# Fitting a helical minibinder to an anti-sigma factor antagonist

A site that mixes hydrophobic side chains with arginines poses two problems: a partner must cover the nonpolar surface, and it must compensate any charged group that it takes out of water. The anti-sigma factor antagonist from an Acidobacteriota bacterium presented such a site to a 75-residue minibinder.

Target sequence: MDIQAESMGTHCTIRIRGKITFEHCTDLQGRIDAAVGADTRQVTVDFKEVPFIDSSGIGEILRLYRLMRERNGDVTLANPNNKLRTLFTIYRFDKFMKICGESEIPANVPLR

Starting binder: QLEAFKKIEELFEAISQAESNKKALEYAKKLYEEAKELYKQMSESLVAPRDAASALLDFAQLNIDDIEAEYKANN

In silico complex, binder last:
Amino acid sequence: MDIQAESMGTHCTIRIRGKITFEHCTDLQGRIDAAVGADTRQVTVDFKEVPFIDSSGIGEILRLYRLMRERNGDVTLANPNNKLRTLFTIYRFDKFMKICGESEIPANVPLR
Amino acid sequence: QLEAFKKIEELFEAISQAESNKKALEYAKKLYEEAKELYKQMSESLVAPRDAASALLDFAQLNIDDIEAEYKANN
């Protein structure tokens, strides 16, 4: 599992690569906390390269949401695959957080 | 631990599929109790899992508050 974080102003983008599992939950928490500065009000978590998430990863999303809510900020869950999107919907994340994707995939767009 | 999360997922689904706001509120309160039990089971183990369970408990309360607001608006 790899994590890259970039901040611009009050917005932090966290890109995760690989499976999010219990074995990595302490490291994931530490990396998120290091990336989210005191001035951060919006966090986008990019799941584009995340094939799988377990309950520990769900818990970390909830912890991030709590942190942002405490400062009247927002969390966006970006680019989840269908399995992740289904799981996020089960946990009702779509009721409290923005879930979005880069759905402009031209693979099925008619050419000509 | 995994069994507890399965029950939590079932309760989240039950909230979404509830026949009424009153029933949804009943399920949300059950969800809160399950999240509390999960938190207690982790209170003597690892800091990171315990903090995540605490966040789940807070989220369960947010669901209760959201459903209660809807219930009051309808009654």
């Amino acid at each position: 599992m790899d994590i890259q974080a970039e901040s611009m102003g009050t917005h932090c983008t966290i890109r995760i690569r690989g499976k999010i599992t219990f074995e990595h939950c302490t490291d994931l928490q530490g990396r998120i906390d290091a990336a989210v500065g005191a001035d951060t009000r919006q966090v986008t978590v990019d799941f584009k390269e995340v094939p799988f998430i377990d309950s520990s990863g769900i818990g970390e999303i909830l912890r991030l949401y709590r942190l942002m809510r405490e400062r009247n900020g927002d969390v966006t869950l970006a680019n989840p695959n269908n399995k992740l999107r289904t799981l996020f919907t089960i946990y009702r994340f779509d009721k409290f957080m923005k879930i979005c994707g880069e759905s402009e995939i031209p693979a099925n767009v008619p050419l000509r | 631990q995994l069994e507890a999360f399965k029950k939590i997922e079932e309760l989240f689904e039950a909230i979404s599929q509830a026949e009424s706001n009153k029933k949804a509120l009943e399920y949300a309160k059950k969800l809160y109790e399950e999240a509390k039990e999960l938190y207690k089971q982790m209170s003597e183990s690892l800091v990171a899992p315990r903090d995540a369970a605490s966040a789940l408990l807070d989220f369960a309360q947010l669901n209760i508050d959201d459903i209660e607001a809807e219930y009051k608006a309808n009654n």

All structures and outcomes here were computed, and none was measured. Each design was made from, and compared with, the current lead, initially the starting binder.

## The two contact helices

The first design was F5L+I15R+A55L. Binder F5 had rested against target S55, I15 against target R92, and A55 against target L62 and R63. Predicted affinity fell sharply. No reliable binding arrangement emerged, so the loss could not be traced to a particular contact.

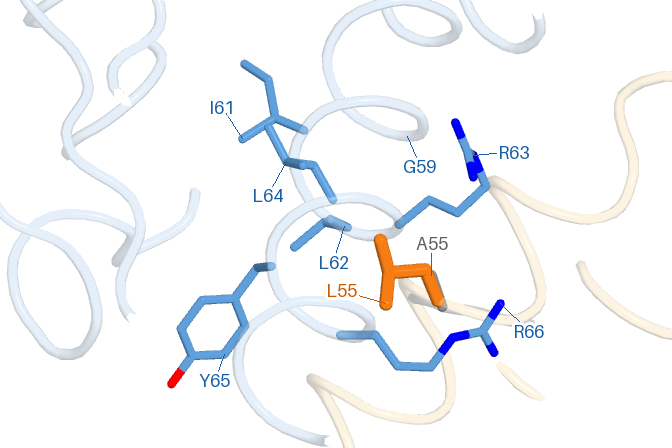
A55L laid onto the earlier pose, with the old side chain gray, the new one orange, and target residues including L62 and R63 blue. Throughout, dashed lines are the polar contacts of just the one model drawn; some don't hold up in repeat predictions, and the text doesn't count them.

P49A+N63P changed a proline that touched target F22 and an asparagine that hydrogen-bonded to target R92 and touched F96. The design scored far below the current lead and could not be placed with confidence. Proline lacks a backbone NH and may have disrupted helix 3.

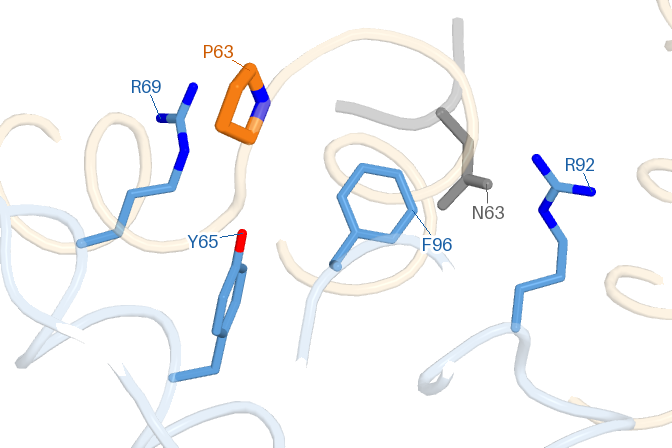
N63P laid onto the earlier pose, near target R92 and F96.

In E9M+F59I, the glutamate had touched target I90 and hydrogen-bonded to Y91, while the phenylalanine had lain among target L62, Y65, F93 and F96. The pair was computed to be strongly unfavorable, leaving the binding geometry uncertain. Isoleucine plausibly could not fill the ring's space.

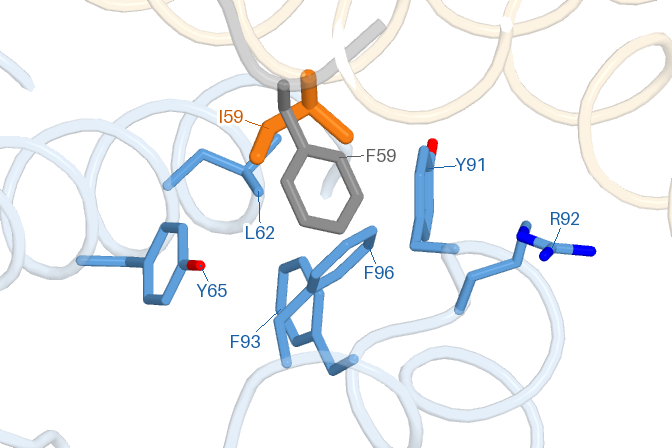
F59I among target L62, Y65, F93 and F96.

Q1S+E9F replaced the same glutamate, along with a terminal glutamine that grazed target F22. Predicted affinity rose, making this the current lead. S1 had no stable contact, whereas F9 lay against target L87, I90 and Y91, and binder N63 gained packing against target R92. Added nonpolar burial may have outweighed the lost hydrogen bond.

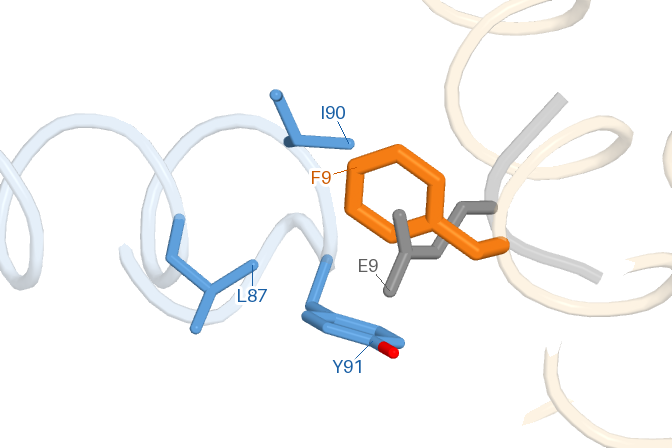
E9F beside target L87, I90 and Y91.

## Helix 3 and the charged rim

Before L2A+E13D+A55F, L2 had no persistent partner, E13 brushed target I90, and A55 met target L62 and R63. The mutations were predicted to destabilize the complex greatly. Contacts at positions 2 and 13 were unchanged. F55 additionally reached target R66, but binder A52 left target G59, suggesting that the ring wedged the helices apart.

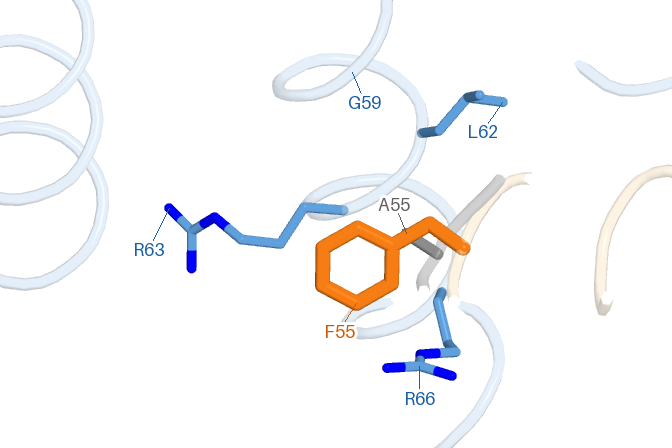
A55F with target G59, L62, R63 and R66.

S54D+L56N altered a serine hydrogen-bonded to target R66 and a leucine lying against target L62. It was computed to be favorable and became the current lead. D54 formed a salt bridge with target R66, and N56 hydrogen-bonded to the backbone of target S55. Either polar pairing could have helped. Helix 1 also shifted its contacts, gaining some at binder L2, F5 and S16 and losing some at F9 and F12.

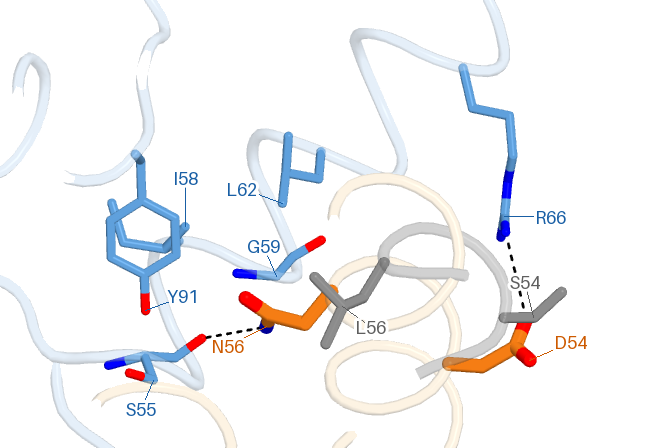
S54D+L56N with target S55, L62 and R66.

E19I+A48G exchanged a loop glutamate, salt-bridged to target R92 and K95, and an alanine nestled against target C25, T26 and Q29. Predicted affinity fell steeply. I19 touched target R92, and the G48 backbone hydrogen-bonded to target Q29, probably a poor return for the lost charge pairing and methyl packing.

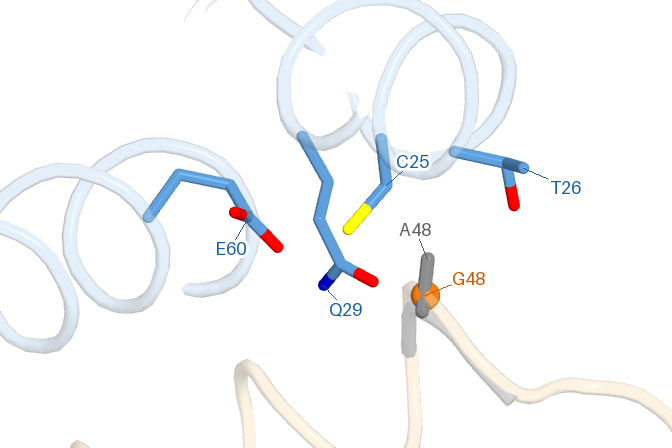
A48G near target C25, T26 and Q29.

E19M+A55R changed that same salt-bridging glutamate and the alanine facing target L62 and R63. It scored far below the current lead. M19 only grazed target R92. R55 paired with target E60 but lay close to the like-charged R63, and binder L2, A48 and A52 lost contacts. Crowding, repulsion and the missing loop salt bridges could all have contributed.

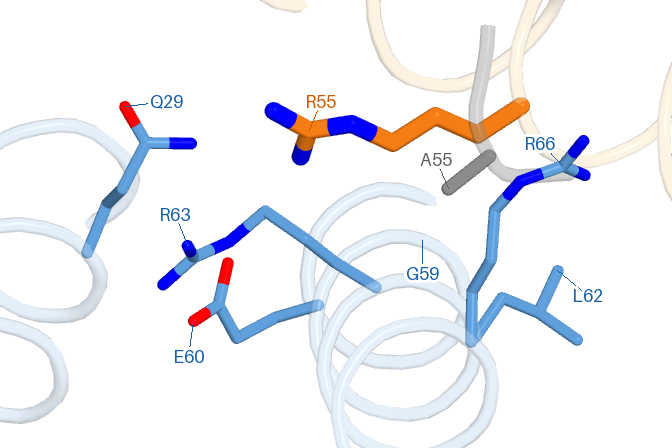
A55R amid target G59, E60, R63 and R66.

## Helix 1 and the surface around target S55

In A4V+F9E+Y27E, only F9 had a steady partner, by then just target L87. The design scored above the current lead and replaced it. The restored E9 hydrogen-bonded to target S55, and binder E13 settled against target I90, while V4 and E27 made no lasting contact. Having already lost much of its packing, the ring may have become less useful than a polar group, although indirect effects of the other mutations remained possible.

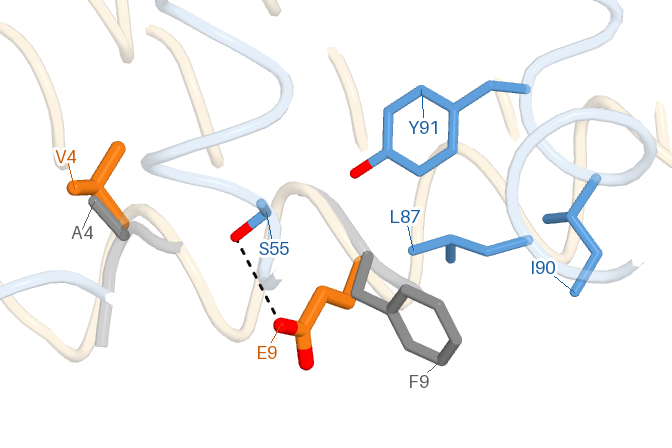
A4V+F9E with target S55, L87, I90 and Y91.

F5M+A55E replaced a ring spanning target F22, S55 and S56, plus the alanine against target L62 and R63. The combination was computed to be highly unfavorable. E55 gained a salt bridge to target R66, but M5 lacked the contact with target F22, and binder E9, E13 and E19 each lost an interaction. The new charge pair apparently could not offset a poorer overall fit.

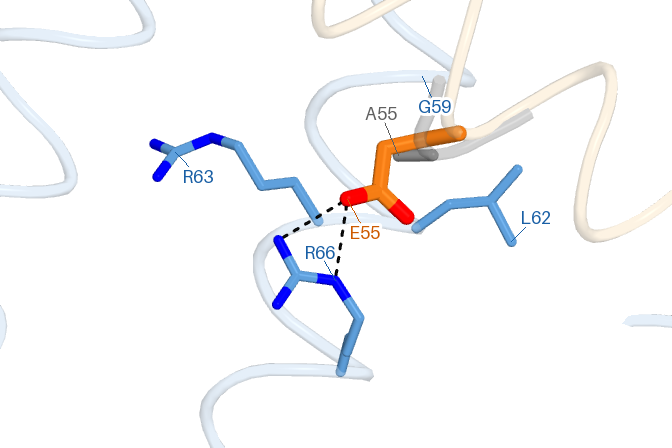
A55E beside target G59, L62, R63 and R66.

F5M+E13I replaced that ring again, along with the glutamate touching target I90. Predicted affinity fell. M5 kept target S55 and S56 but again missed F22, and I13 scarcely reached target I90. The result hinted that aromatic packing mattered, and its smaller size suggested that A55E had added to the previous loss.

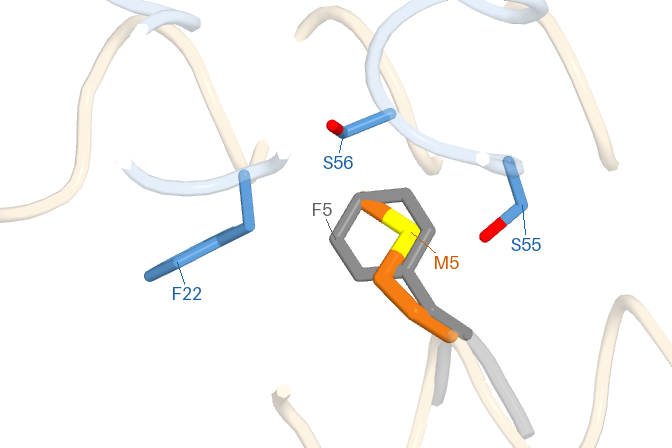
F5M with target F22, S55 and S56.

## The aromatic patch and its borders

F59W+N63V changed the ring among target L62, Y65, F93 and F96, and the asparagine contacting target R92 and F96. Predicted affinity was essentially unchanged, and the current lead was retained. W59 preserved the packing and hydrogen-bonded to the backbone of target Y91. V63 still touched target R92 but lost its hydrogen bond and the F96 contact, so gains and losses may have cancelled.

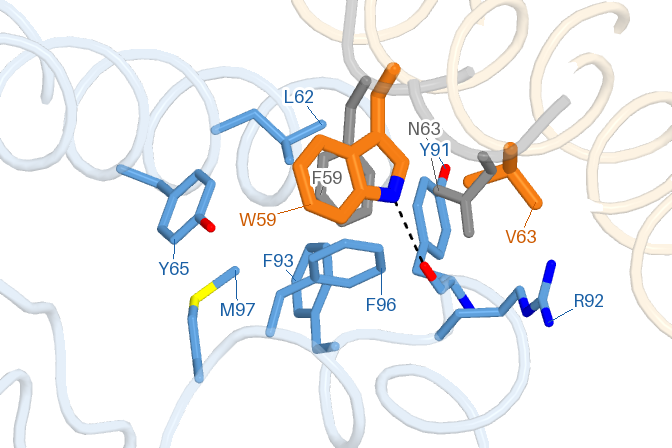
F59W+N63V among target Y65, Y91, R92, F93 and F96.

Next came E9Y+A55Y+L62D. E9 had hydrogen-bonded to target S55, A55 had faced target L62 and R63, and the binder's own L62 had touched target F96. The set was predicted to destabilize the complex severely. Y9 met target L87, Y55 added target R66, and D62 had no steady partner. Binder D54 lost its salt bridge, perhaps because Y55 intruded on that arginine.

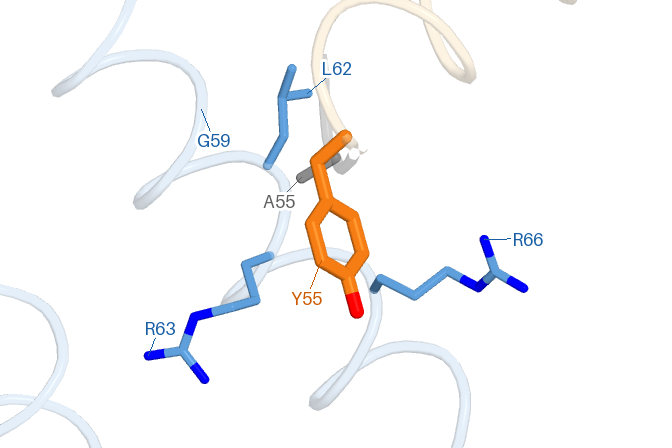
A55Y against target L62, R63 and R66.

E9Y+I15F again replaced the glutamate at target S55, together with an isoleucine that skimmed target R92. It scored far below the current lead. Y9 covered target L87, I90 and Y91, and F15 remained marginal. Binder E13 and S16 left target I90, however, and E19 lost its salt bridge to target K95, suggesting that local packing came at the expense of contacts farther along.

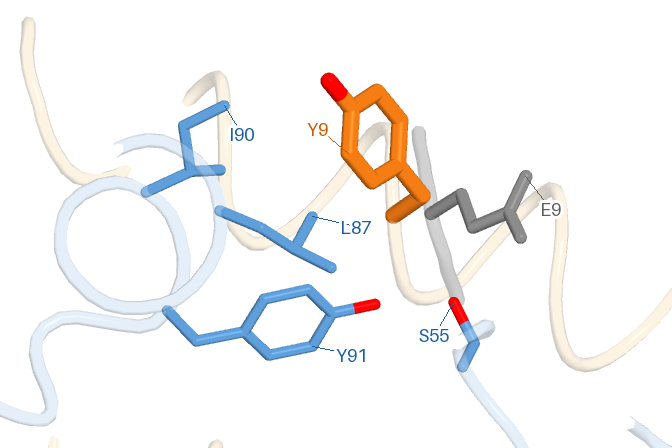
E9Y with target S55, L87, I90 and Y91.

In E9H+F12L, the original residues had contacted target S55 and Y91, respectively. The pair was computed to be unfavorable. L12 still touched target Y91, but H9 made only glancing contacts, so the lost hydrogen bond was a plausible cause.

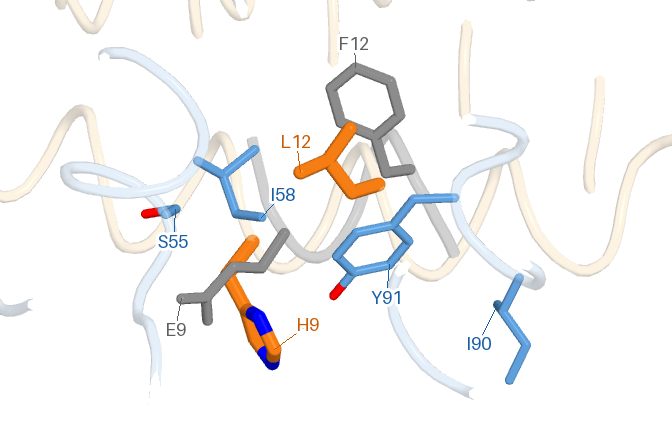
E9H+F12L near target S55, I90 and Y91.

## The surface around target G59

K23E+Y32F+A52D altered two helix 2 residues without stable target contacts and an alanine lying on target S56 and G59. Predicted affinity fell a long way. E23 and F32 stayed unengaged, while D52 touched target G59 close to the negatively charged E60, and binder L2 and F5 both lost target F22. Repulsion at D52 was the likeliest explanation.

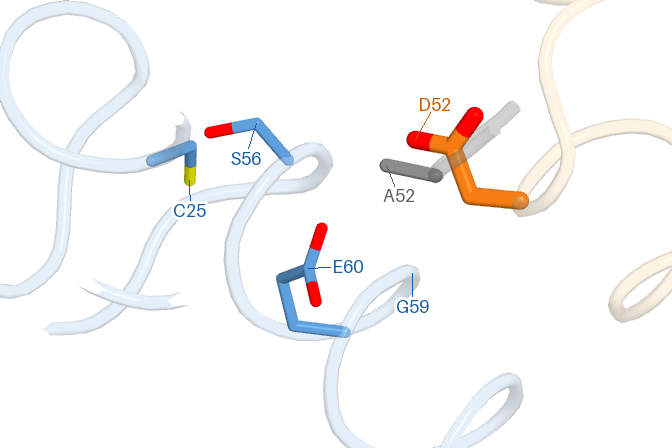
A52D beside target S56, G59 and E60.

## The interface as a whole

The best design carried Q1S+A4V+Y27E+S54D+L56N, with position 9 back at glutamate. It scored far above the starting binder, and its interface was predicted with confidence.

Final binder: SLEVFKKIEELFEAISQAESNKKALEEAKKLYEEAKELYKQMSESLVAPRDAADANLDFAQLNIDDIEAEYKANN

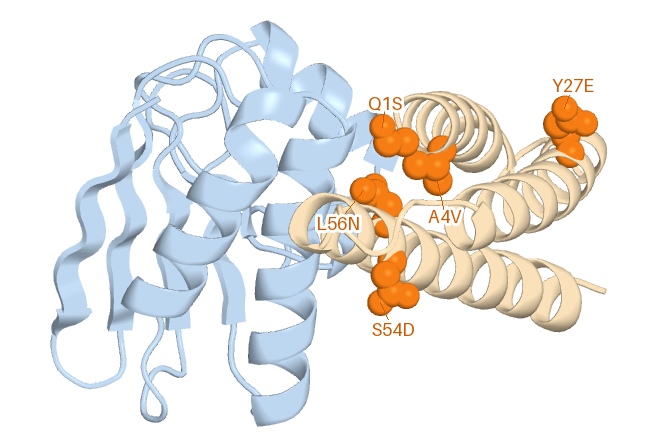
The final complex, with the target pale blue, the binder pale orange, and side chains that differ from the start as orange spheres.

Because mutations always came in groups, preferences at single positions remained inferences. The predictions favored an aromatic residue at binder position 59 against target L62, Y65, F93 and F96, and phenylalanine at position 5 against target F22. Around these they favored acidic side chains: binder D54 and D58 for target R66, E19 for target R92 and K95, and D66 for target R92. Binder N56 and E9 supplied hydrogen bonds to target S55, and once N56 was present, designs with a ring at position 9 scored below those of the same series with glutamate there and the other contacts intact.

Where helix 3 approached the target closely, the predictions favored alanine at binder positions 48, 52 and 55. Every design that enlarged A55 scored far lower, whatever the chemistry. They argued against bulk there, an acid beside target E60, proline at binder position 63, and new contacts gained at the cost of existing salt bridges.